Side-chain replacements in a minibinder against a Bacteroidales protein

The target is an HTH crp-type domain-containing protein from Bacteroidales.

Target sequence: METRGIITIEGKAVVLPDAEVWMTTGEIASLFYVRGVTVEATIRKLRKDGIADGGSCRRIQLQEAKGYTEIYGMETVIALSFRFDTGQAALFRKWLARTVAHSKKEPTVLFLHHPHGAYC

Starting binder sequence: SRRQRVKAFEAIKNLMLSPRASKRELENRKEFFRENGIPPELYESGDREKLREAMRRLFRRNLERFDEEDQ

All structures and changes in binding described here come from computation, not from experiment.

The first variant changes binder Arg24 to Ile in helix 2, where the arginine forms a salt bridge with target Asp85. Predicted binding is essentially unchanged, and the starting design remains the baseline. Isoleucine still touches Asp85, which suggests that the charge pair adds little.

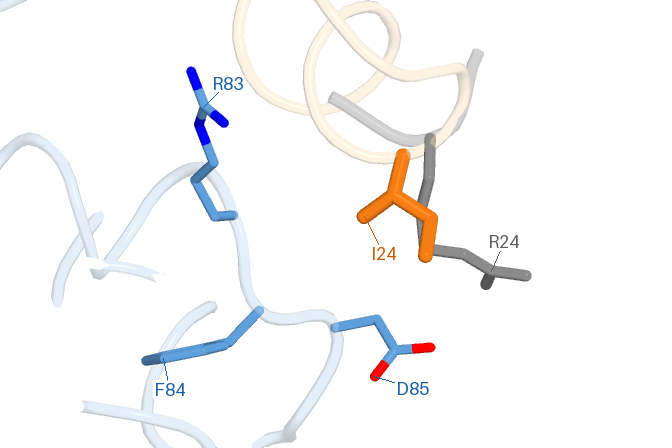
Arg24 to Ile, with the old side chain gray, the new one orange, and target Arg83, Phe84 and Asp85 blue. Each close-up shows one of several predicted models, with close polar atoms joined by dashes; a bond that most other predictions lack is treated as absent in the text.

In helix 1, Gln4 to Asn shortens a side chain that hydrogen bonds to the target backbone at Pro17, Asp18 and Ala19. Predicted binding is improved, and this variant becomes the baseline. Asparagine bonds to the backbone of target Pro17, Ala19 and Val21 and rests against Leu16 and Met74. The shorter amide probably lets the helix settle closer, since binder Lys7 now reaches Met74 too.

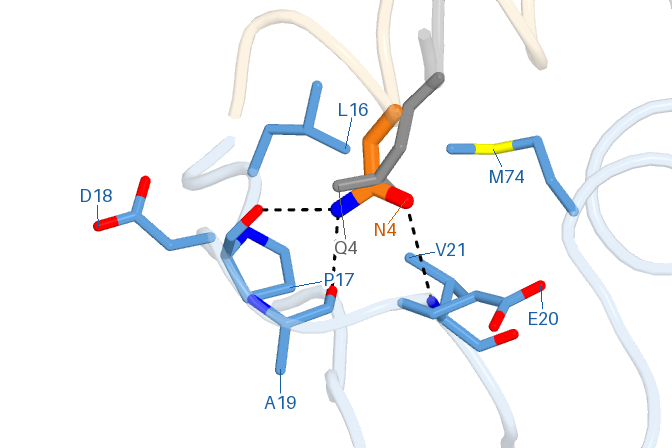
Gln4 to Asn, beside target Leu16 through Val21 and Met74.

Asp70 to Asn removes a charge from a helix 4 position with no lasting target contact. The model finds binding about as likely as before, so the baseline stands. Asparagine also stays clear of the target.

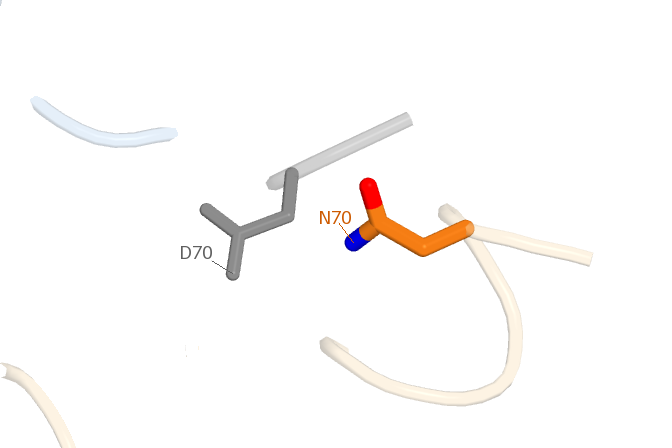
Asp70 to Asn, with the old binder overlaid on the new pose and no target residue near enough to show.

Glu25 to Asp shortens a helix 2 residue that touches target Phe82 and forms a salt bridge with Arg83. By the model, this variant is more likely to bind, and Asp25 joins the baseline. It keeps the salt bridge and gives up Phe82. A shorter acid may fit more comfortably beside that nonpolar ring, although no new contact explains the gain.

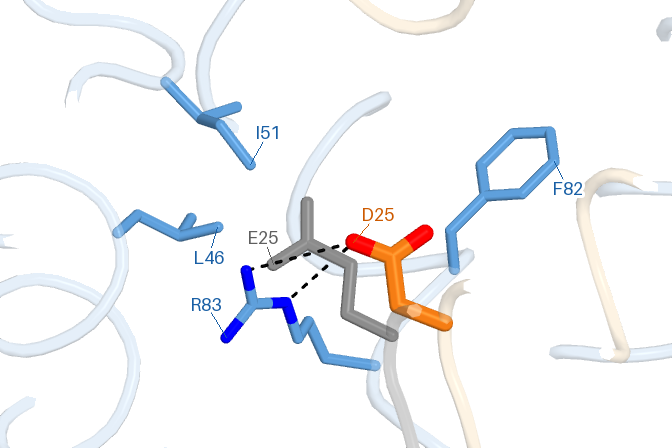
Glu25 to Asp, with target Leu46, Ile51, Phe82 and Arg83.

Ser18 to Asn alters a binder loop residue lying against target Ile51. Predicted binding hardly moves, and serine stays. Asparagine adds a hydrogen bond to the backbone of target Gly50, which perhaps only repays the cost of displacing water.

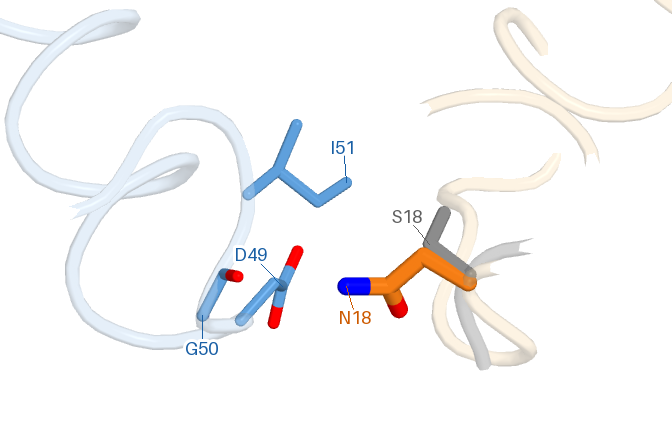
Ser18 to Asn, near target Asp49, Gly50 and Ile51.

Asn28 to Leu replaces a helix 2 amide that lies against target Phe82 and Arg93, hydrogen bonding to Arg93 and to the Phe82 backbone. Predicted binding is sharply reduced. Leucine touches both residues, but the hydrogen bonds vanish and the binder shifts on the target. Because the side chains are similar in size, the polar group appears to be what matters.

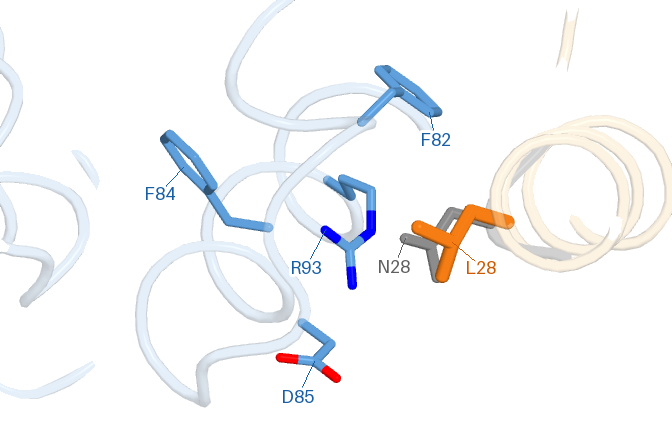
Asn28 to Leu, among target Phe82, Phe84, Asp85 and Arg93.

Asn28 to Glu exchanges the same hydrogen-bonding amide for a longer, acidic group. The model rates this variant far less likely to bind, so Asn28 is retained. The binder moves, and glutamate touches target Phe82 without pairing with Arg93. Neither leucine nor charged glutamate can donate a side-chain hydrogen bond to a backbone carbonyl, a plausible cause of both losses.

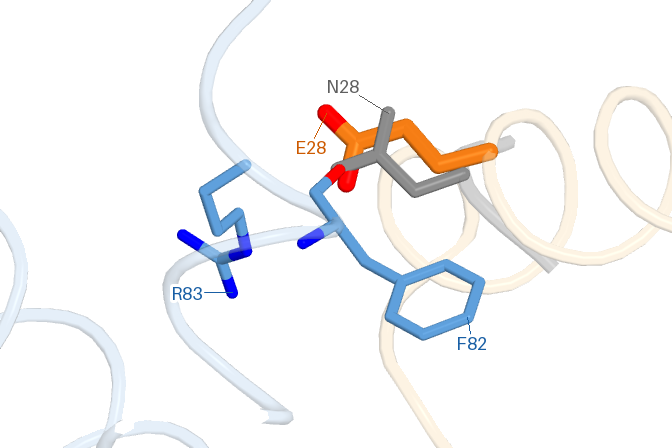
Asn28 to Glu, near target Phe82 and Arg83, with the old binder overlaid on the new pose.

The next variant combines Phe9 to Leu in helix 1 with Leu58 to Met and Arg61 to Lys in helix 4. Phe9 contacts target Val100 and Ala101, Leu58 grazes Ala101, and Arg61 has no steady partner. Predicted binding is greatly improved, and all three replacements enter the baseline. Leu9 and Met58 both sit against Ala101, while Lys61 brushes target Ser103 and Lys104. Binder Asn36 gains hydrogen bonds to the backbone of target Ala97 and Ala101. Repacking may seat the end of this target helix more snugly, but no single replacement can be given the credit.

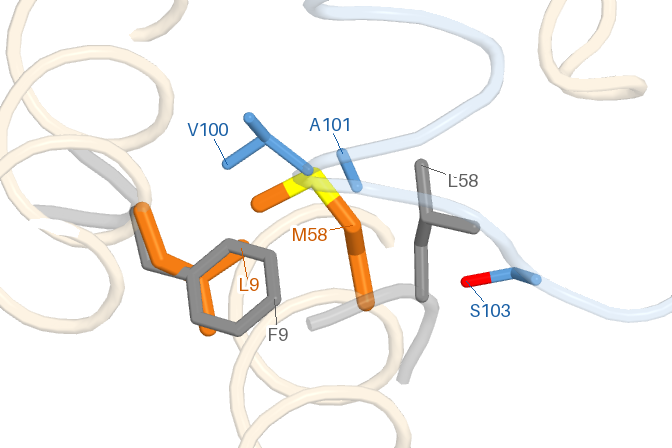
Phe9 to Leu and Leu58 to Met, with target Val100, Ala101 and Ser103.

Arg34 to Tyr changes a helix 2 residue that only skims target Lys105. There is no appreciable change in predicted binding, and the baseline keeps arginine. Tyrosine finds no stable contact, consistent with a position on the fringe of the interface.

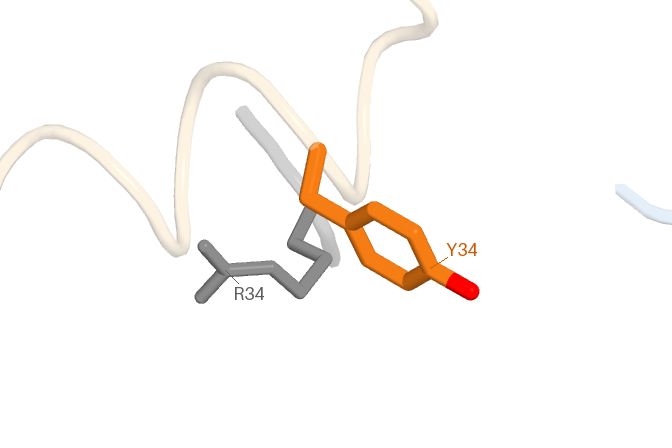
Arg34 to Tyr, with no target residue near enough to show.

Ser18 to Thr and Ser22 to Glu, both in a binder loop, are combined with Phe32 to Leu in helix 2. On the target, Ser18 touches Ile51, Ser22 just reaches Arg83, and Phe32 lies against Phe82, Leu96 and Ala97. The combination is much less likely to bind, by the model, and is set aside. Thr18 keeps its contact and Glu22 gains a salt bridge to Arg83, but Leu32 misses Leu96 and the binder shifts. Losing the aromatic ring is a likely cause, though its effect is not isolated here.

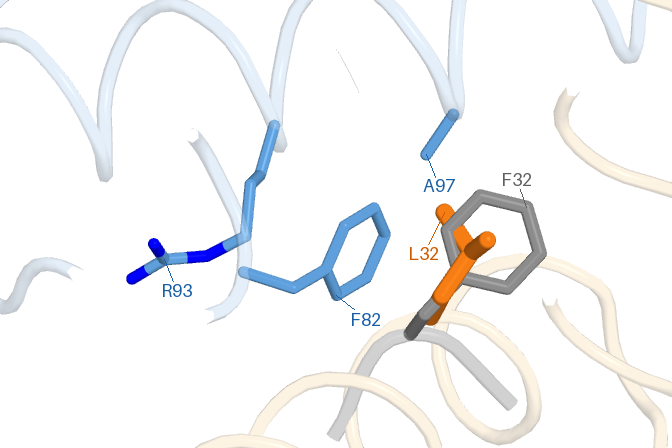
Phe32 to Leu, near target Phe82, Arg93 and Ala97, with the old binder overlaid on the new pose.

Another variant carries Ala8 to Trp and Leu15 to Ile in helix 1, with Arg29 to Leu in helix 2. Ala8 touches target Met74, Leu15 meets target Ile51, Ala79 and Phe82, and Arg29 also leans on Phe82. Predicted binding is greatly reduced, and none is kept. Tryptophan spreads across target Leu16, Met74, Ile78, Trp95, Leu96 and Val100, Ile15 loses Ile51, and Leu29 retains Phe82. The binder is displaced, and its Asn4 loses target Leu16 and Pro17. The bulky indole may act as a wedge despite its many contacts, although the other replacements could contribute.

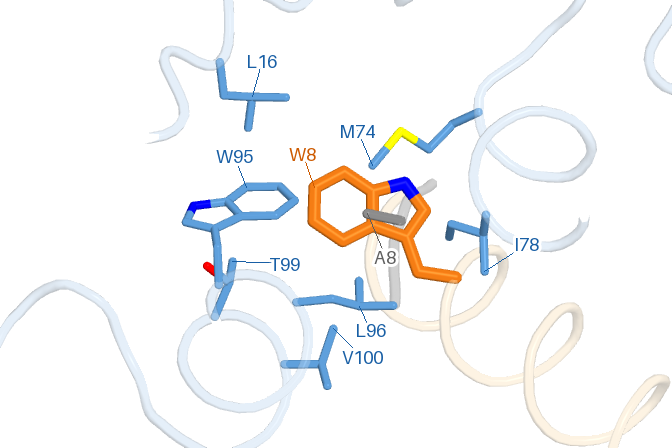
Ala8 to Trp, among target Leu16, Met74, Ile78, Trp95, Leu96 and Val100.

In helix 4, Asn62 to Phe replaces a residue that touches target Ala101 and hydrogen bonds to the His102 backbone. The model makes binding far less likely, so asparagine stays. The ring contacts target Val100 instead, and binder Asn36 and Arg65 also lose bonds to the target backbone. A large nonpolar group seems to disrupt a whole polar network.

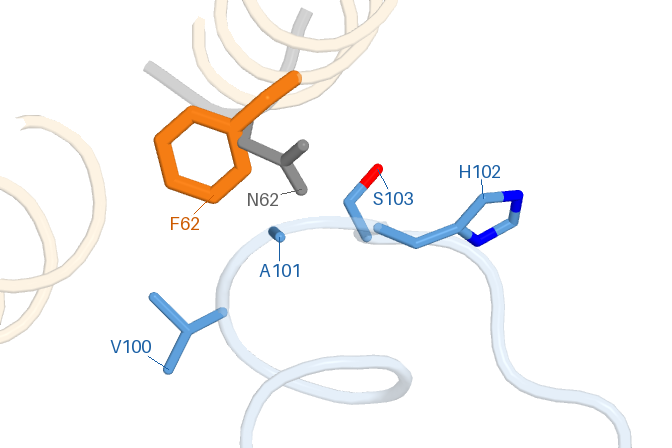
Asn62 to Phe, beside target Val100 through Ser103.

Leu9 to Tyr puts an aromatic ring where the binder's leucine meets target Ala101. Predicted binding is strongly reduced, and Leu9 remains. Tyrosine lies against target Val100, and binder Asn36 loses its bonds to the target backbone. Those bonds are also absent with Phe9, suggesting that a ring here obstructs close approach.

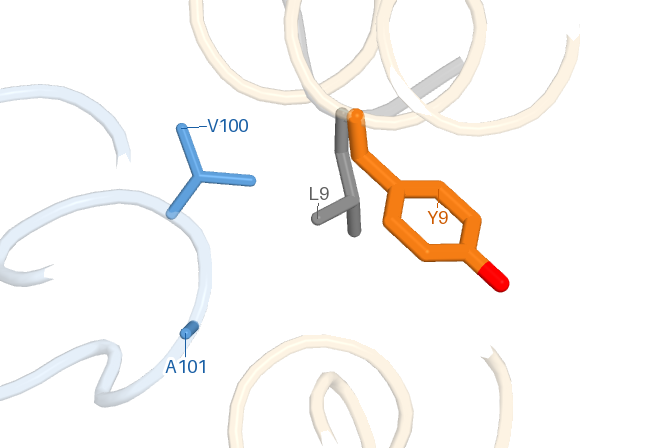
Leu9 to Tyr, with target Val100 and Ala101.

Arg29 to Asn shortens a helix 2 side chain that rests on target Phe82. This variant is modelled as much less likely to bind and is dropped. Asparagine scarcely reaches the ring, and binder Phe32 loses contact with target Phe82 and Leu96. The long arginine side chain probably helps hold this nonpolar cluster together.

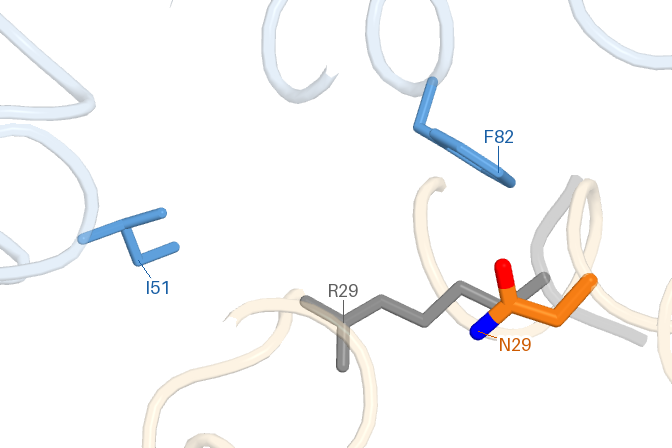
Arg29 to Asn, near target Ile51 and Phe82.

Phe32 to Gln substitutes an amide for the ring that meets target Phe82, Leu96 and Ala97. Predicted binding is heavily reduced, leaving the baseline as it is. Glutamine hydrogen bonds to the Phe82 backbone, but the binder shifts and its Ala8, Leu9 and Ile12 each lose packing. As the variant containing Leu32 also suggests, this site appears to need a large hydrophobic side chain.

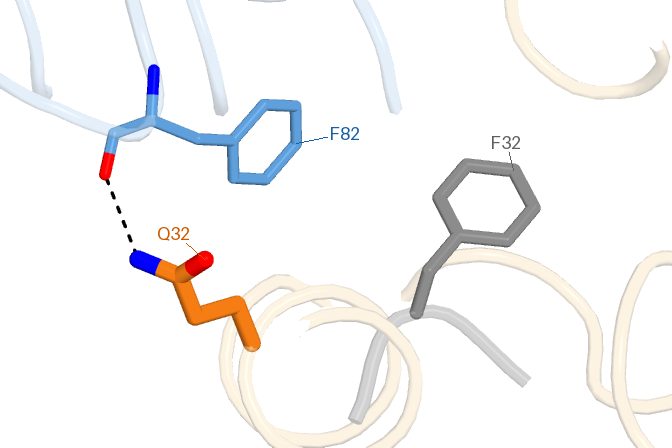
Phe32 to Gln, beside target Phe82, with the old binder overlaid on the new pose.

Arg20 to Leu alters a binder loop residue that touches target Asp49. Predicted binding is about the same, and the replacement is not adopted. Leucine makes no lasting contact, and binder Asp25 loses its salt bridge to target Arg83, so neither interaction seems essential.

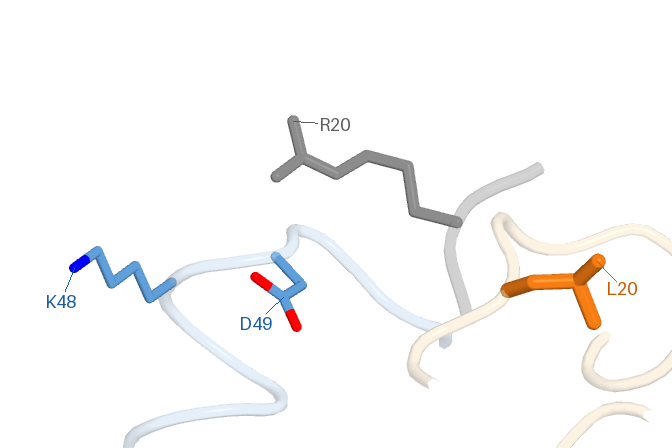
Arg20 to Leu, near target Lys48 and Asp49.

The best design carries Gln4 to Asn, Phe9 to Leu, Glu25 to Asp, Leu58 to Met and Arg61 to Lys. Its predicted binding is greatly improved over the start, and its interface is modelled with confidence.

Final binder sequence: SRRNRVKALEAIKNLMLSPRASKRDLENRKEFFRENGIPPELYESGDREKLREAMRRMFRKNLERFDEEDQ

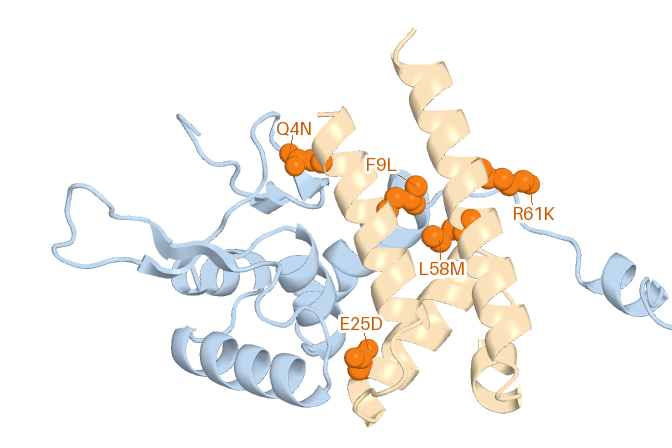
The final complex, with the target pale blue, the binder pale orange and the replaced side chains as orange spheres.

Against this target, the predictions favor a nonpolar center held in place by hydrogen bonds to the target backbone. In the center, binder Ile12, Leu15 and Phe32 cover the surface around target Ile78, Phe82 and Leu96. An aromatic ring is preferred at binder position 32 and a long side chain at 29. Around them, the predictions favor asparagine at binder positions 4, 28 and 62, and the shorter acid at 25. Binder Leu9, Met58 and Lys61 are favored as a set, with Asn36 bonding to the target backbone nearby.

The predictions argue against losing the amide at binder position 28 or 62, shortening 29, making 32 polar, or placing a bulky ring at 9 and possibly 8. They are largely indifferent to the single replacements tried at 18, 20, 24, 34 and 70, and they do not reward extra contacts that come with a displaced binder.